The binder covers a mostly helical surface of a RidA family protein from Xanthomonadales. Small serine and alanine side chains lie there among arginines and acidic residues, with strands and loops along the edge.

Target sequence: MSRHLFLVAALAAMSGCASTALQPERTCFHSMEQLEQDIGFCQAVRSGNTLHVSGVSAGGTMDSAVRSVYARLDEILEANGLSSANVVRETVFATDLDAFIENKSIRREFYGTSLPAASWVQVQRLYLPSYVVEVELTAEYAK

The binder is a nanobody, starting from this sequence: DVQLVESGGGLVQPGGSLRLSCAASESLSRPYSMAWYRQGPGEQRELVAVITSRGKISYADSVKGRFTISRDNAKNMVYLLMSNLRPEDTAVYYCNRVDYEPWGQGTQVTVSS

Numbering runs sequentially along each chain and follows no antibody scheme. At the start, the binder's framework lies against target Gly60, Ser64, Arg67 and Ser68, while its CDR loops reach target Met32 and the helix from Arg67 to Glu78. All structures and binding effects here are model predictions, so experiments might show something different. Each design is made from, and compared with, the best one so far, called the parent.

Does R30Y+S58R weaken the interaction between the binder and the target?

Prediction: Yes, it weakens the interaction. In the parent, CDR1 Arg30 only grazes target Phe29, Glu75 and Ala79, while CDR2 Ser58 hydrogen-bonds to target Arg67. The variant has no reliable modelled pose. An arginine at 58 may repel target Arg67, but the effects of the two mutations cannot be separated.

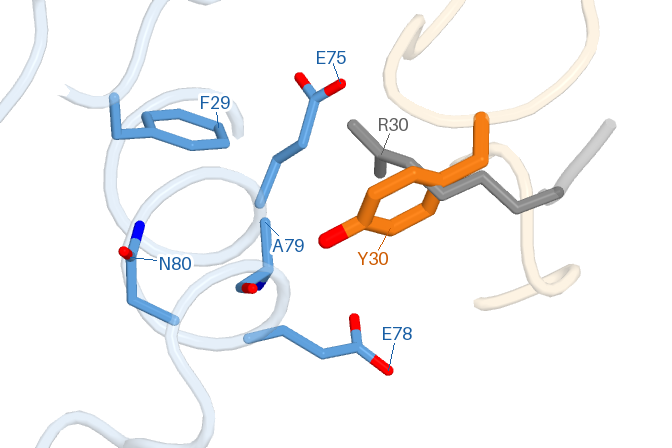
R30Y near target Phe29, Glu75 and Ala79, with the old side chain in gray, the new one in orange and target residues in blue. The close-ups each come from a single predicted structure, whose polar contacts are dashed; the discussion ignores those that don't recur across predictions.

Claim: the Y100H variant and the parent bind the target about equally. True or false?

Prediction: True, about equally, and the parent stays. Tyr100 in CDR3 rests against target Met32, whereas histidine keeps no lasting contact. The tyrosine's packing therefore seems to contribute little in this parent.

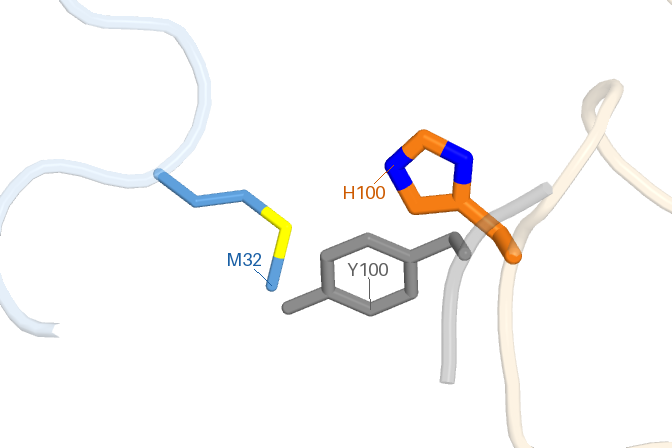
Y100H beside target Met32.

In terms of binding, is R54G an improvement or a regression from the parent?

Prediction: A regression. Arg54 in CDR2 forms a salt bridge with target Asp74, hydrogen-bonds to the backbone of Leu82 and lies against Asp74, Glu78 and Ser83. With glycine, the binder cannot be placed with confidence, plausibly because it loses a long, positive side chain suited to this acidic patch.

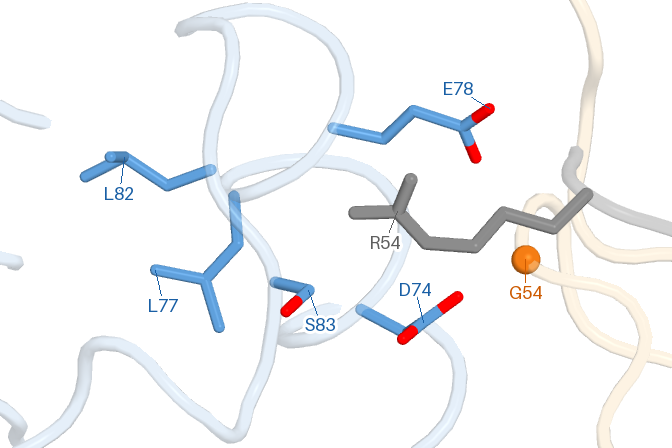
R54G with target Asp74, Glu78, Leu82 and Ser83.

True or false: relative to the parent, S53K+D99H would favor binding.

Prediction: False; it would disfavor binding. The parent's CDR2 Ser53 hydrogen-bonds to target Glu78, and its CDR3 Asp99 just brushes target Ser57, Ala58, Ser68 and Arg72. How the variant sits is uncertain, and either mutation could be responsible.

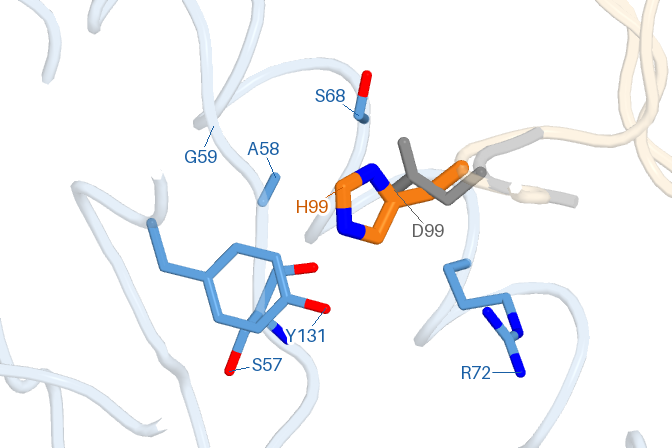
D99H among target Ser57, Ala58, Ser68 and Arg72.

Does S53L weaken the binder's hold on the target?

Prediction: Yes, the hold weakens. Leucine cannot make the hydrogen bond from binder Ser53 to target Glu78, and no dependable pose emerges. A small polar group probably suits this spot better than a bulky hydrocarbon pressed toward a carboxylate.

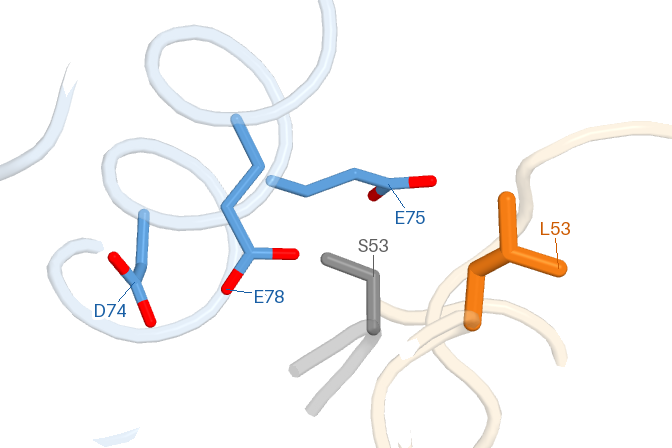
S53L facing target Asp74, Glu75 and Glu78.

Claim: the S53R+R54K variant binds about as well as the parent. True or false?

Prediction: False; the variant binds worse. These CDR2 mutations replace the serine that bonds to target Glu78 and the arginine that pairs with target Asp74, leaving the binding mode unresolved. Extra positive charge near an acidic patch is apparently no substitute for side chains that fit it.

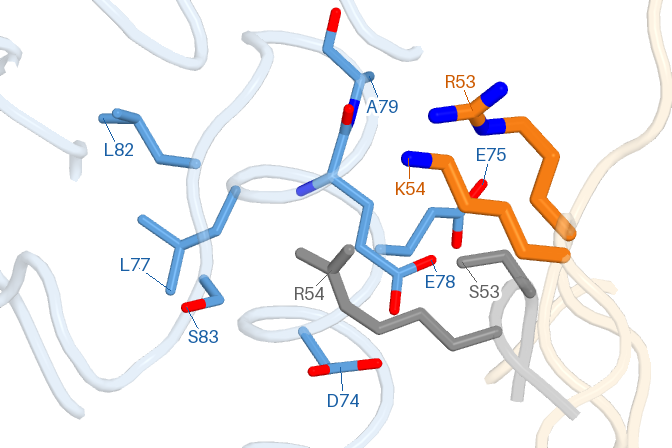
S53R+R54K near target Asp74, Glu78, Leu82 and Ser83.

For binding, is Y32H+S53K a step forward or back from the parent?

Prediction: A step back. Tyr32 in CDR1 has only glancing contact with target Glu75, and binder Ser53 again gives up the hydroxyl that meets target Glu78. The new contacts are uncertain. Losing the serine is a plausible cause, given S53L, but Y32H may share the blame.

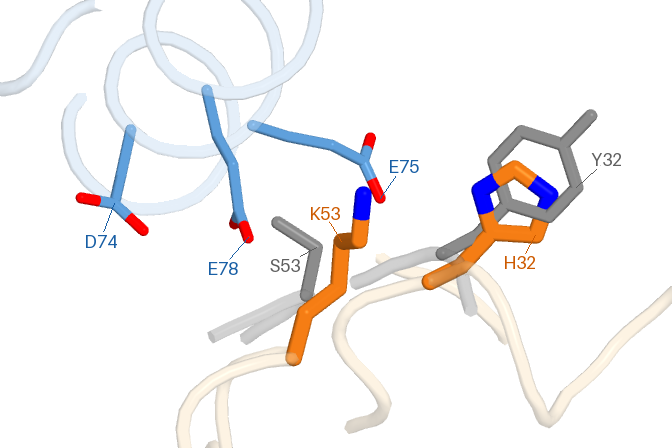
Y32H+S53K beside target Asp74, Glu75 and Glu78.

True or false: compared with the parent, D99Q would favor binding.

Prediction: False; binding would be essentially unaffected, so the mutation is not kept. Where CDR3 Asp99 hardly reaches the target, glutamine hydrogen-bonds to the backbone of target Ser57 and leans on Arg72. These gains may be offset by the loss of a negative charge near that arginine.

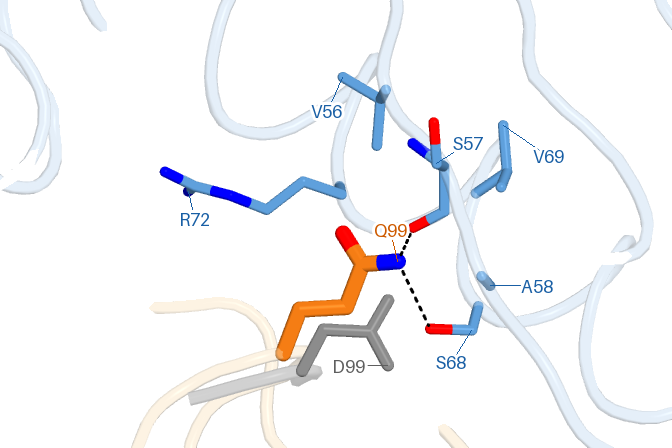
D99Q with target Ser57, Ser68 and Arg72.

Does R97Y weaken the interaction with the target?

Prediction: Yes, it does. Arg97 in CDR3 forms a salt bridge with target Glu75, although it also sits close to the like-charged target Arg72. Tyrosine removes both attraction and repulsion, and the binder finds no clear placement, which suggests that the salt bridge is worth the repulsion.

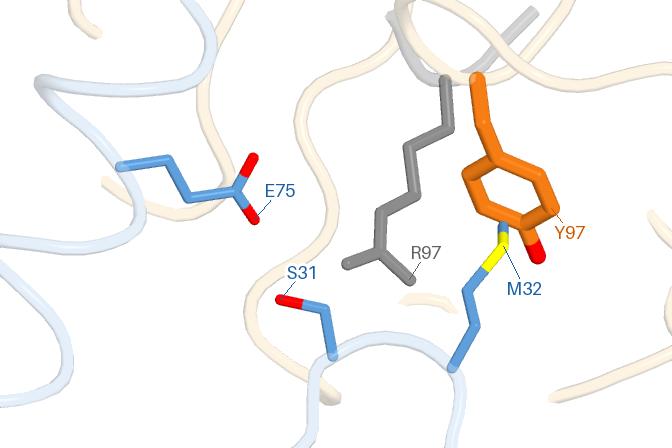
R97Y near target Ser31, Met32 and Glu75.

Claim: the R54Y variant and the parent bind about equally. True or false?

Prediction: False; the variant binds worse. Tyrosine offers bulk at this CDR2 position but cannot reproduce arginine's salt bridge to target Asp74, and the modelled complex is unreliable. Together with R54G, this implies that size alone is not enough and that charge probably matters here.

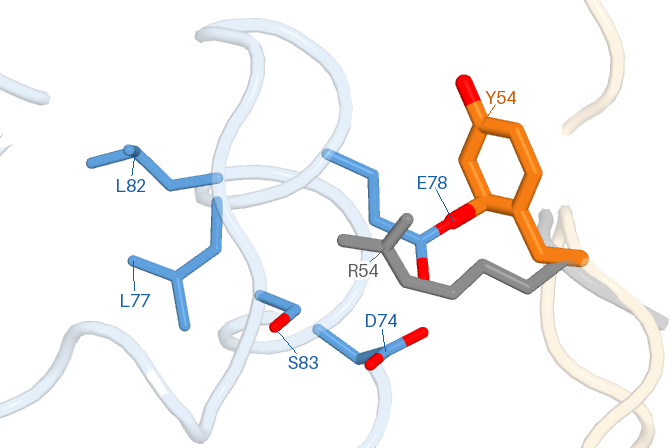
R54Y with target Asp74, Glu78, Leu82 and Ser83.

In binding terms, is S53K+V98K an improvement or a regression?

Prediction: A regression. The parent's CDR3 Val98 nestles against target Ser68, Ala71 and Arg72, while its Ser53 bonds to target Glu78. The variant yields no trustworthy pose. Lysine at 98 might crowd the helix and repel target Arg72, though its effect is entangled with that of S53K.

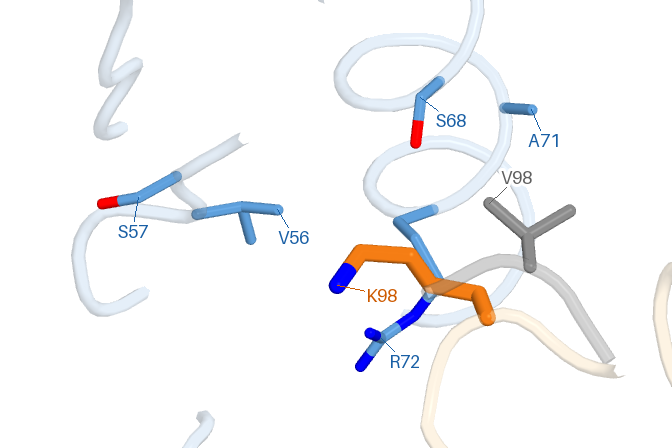
V98K, laid onto the parent's pose, near target Ser68, Ala71 and Arg72.

True or false: relative to the parent, R97H would favor binding.

Prediction: False; it would disfavor binding. Histidine is shorter than arginine and mostly uncharged, so it is unlikely to preserve the salt bridge from CDR3 to target Glu75. As with tyrosine, the binder's position becomes uncertain, again pointing to a need for reach and positive charge.

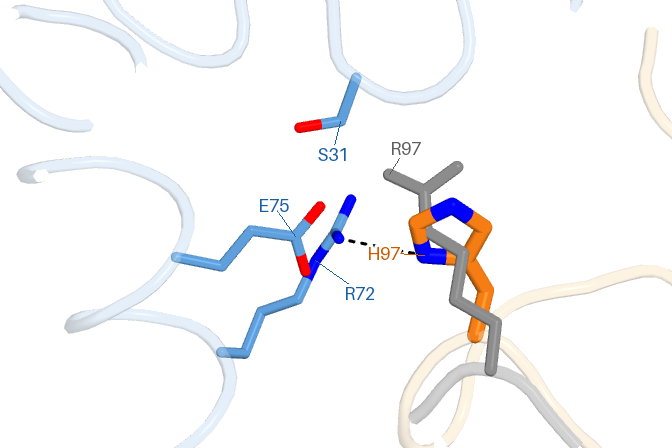
R97H beside target Ser31, Arg72 and Glu75.

Does S33H weaken the interaction between binder and target?

Prediction: No, the interaction tightens greatly, and this design becomes the parent. Ser33 in CDR1 hydrogen-bonds to target Glu75 through its backbone. Histidine keeps that bond, adds one to target Asp74 and packs against both acids, probably because its polar ring reaches where serine cannot.

The interface also shifts elsewhere. Framework Tyr37 gains a hydrogen bond to target Ser68, and framework Glu46 bonds to the side chain and backbone of target Thr61. Binder Thr52 leaves target Ala71, and binder Arg54 loses its packing and salt bridge with target Asp74. The benefit may thus come partly from how the whole binder sits.

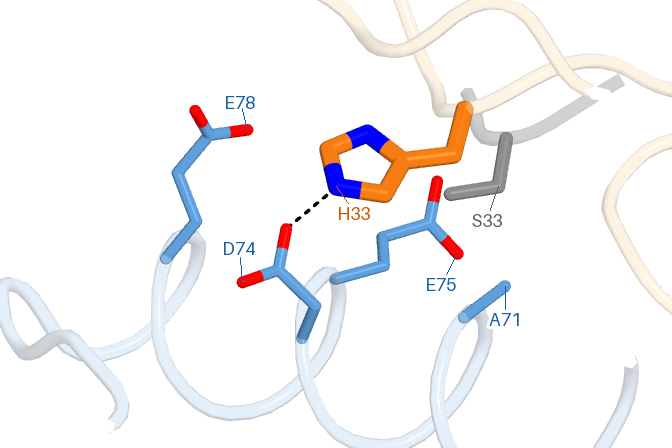
S33H with target Ala71, Asp74, Glu75 and Glu78.

Claim: the V98P variant and its parent, which now carries S33H, bind about equally. True or false?

Prediction: False; the variant binds better and becomes the new parent. Proline in CDR3 retains valine's contact with target Ala71 and Arg72 but not with Ser68. Binder Tyr37 now packs against that serine, and binder Ser58 hydrogen-bonds to target Arg67. Proline's restricted backbone may hold the loop in a shape that suits the helix.

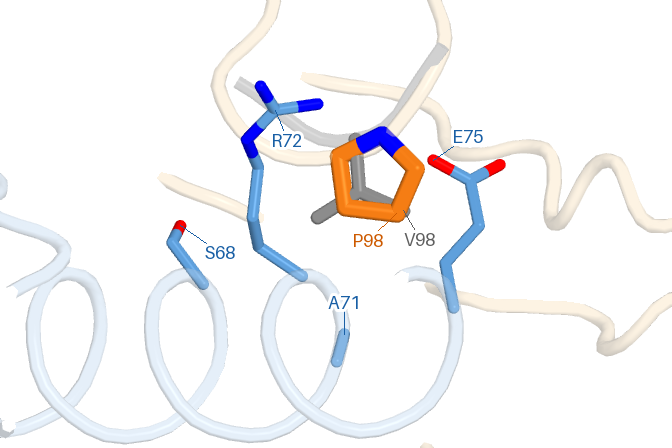
V98P near target Ser68, Ala71 and Arg72.

In terms of binding, is D99I an improvement or a regression from the S33H+V98P parent?

Prediction: A large regression. Asp99 in CDR3 only skims the surface, whereas isoleucine settles against target Ser68, Val69 and Arg72. Meanwhile, binder Tyr100 loses the contact it has with target Arg72 in this parent. That loss or the missing negative charge could matter, but the contacts do not clearly explain so large a drop.

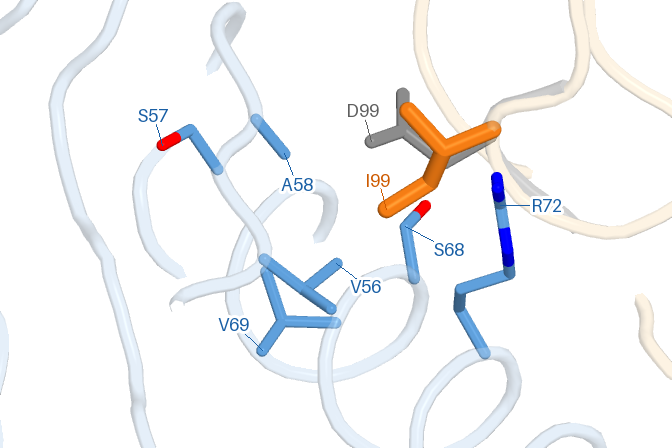
D99I among target Ser57, Ser68, Val69 and Arg72.

True or false: relative to the parent, H33K would favor binding.

Prediction: False; it would strongly disfavor binding. His33 in CDR1 bonds to and lies against target Asp74 and Glu75. Lysine looks like a natural partner for those acids, yet it gives no convincing pose. The ring's shape and hydrogen-bonding geometry seem to count for more than positive charge.

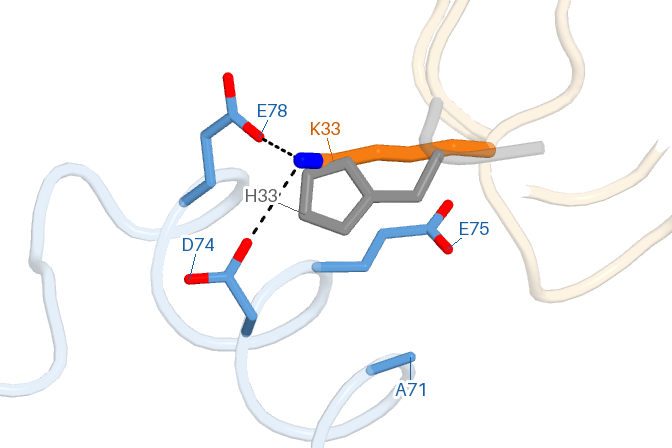
H33K facing target Ala71, Asp74, Glu75 and Glu78.

Does D99I+E101L weaken the interaction with the target?

Prediction: No, the interaction tightens, and both CDR3 mutations are kept. Ile99 again replaces aspartate's faint contact with packing against target Ser68, Val69 and Arg72. Binder Leu101 rests on target Met32, as glutamate does in the parent. Binder Leu47 loses contact with target Ser68, and binder Tyr100 with target Ser31 and Arg72.

Since D99I alone fares far worse on the same parent, E101L makes the difference here, perhaps because leucine suits a nonpolar methionine better than a carboxylate does. The contacts do not fully explain the reversal, and without E101L alone it is unclear whether Ile99 helps.

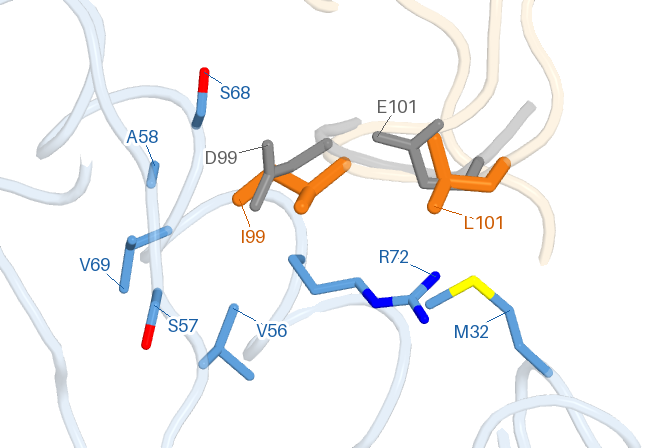
D99I+E101L with target Met32, Ser68, Val69 and Arg72.

Which design comes out best overall?

It is S33H+V98P+D99I+E101L, which has a confidently modelled interface and is predicted to bind far better than the starting nanobody.

Final sequence: DVQLVESGGGLVQPGGSLRLSCAASESLSRPYHMAWYRQGPGEQRELVAVITSRGKISYADSVKGRFTISRDNAKNMVYLLMSNLRPEDTAVYYCNRPIYLPWGQGTQVTVSS

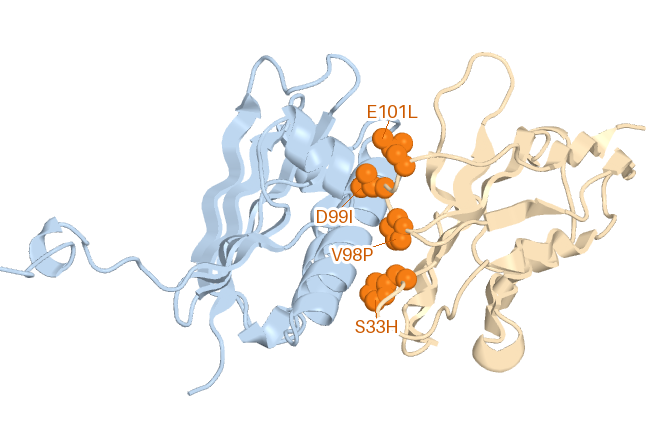
The whole final complex, with the target in pale blue, the binder in pale orange and the side chains of S33H+V98P+D99I+E101L as orange spheres.

What does this target want from a binder?

Along the target's acidic stretch of Asp74, Glu75 and Glu78, the predictions favor closely fitted polar partners: a histidine ring at binder position 33, which brings the largest gain, a small hydroxyl at 53, and arginines at 54 and 97. In the final model, binder Arg54 pairs with target Glu78 and binder Arg97 with target Glu75.

Further along CDR3, they favor nonpolar packing, with proline at 98 against target Ala71 and Arg72, and isoleucine at 99 combined with leucine at 101, the latter on target Met32. Binder Tyr37, Glu46, Leu47, Ser58, Tyr59 and Asp61 supply polar contacts to target Thr61, Ser64, Arg67 and Ser68, though none is tested alone.

The predictions argue against bulky residues at 53, uncharged replacements for Arg54 or Arg97, lysine at 33, and Ile99 without Leu101. On this surface, neither added positive charge nor added contact is enough in itself to improve predicted binding.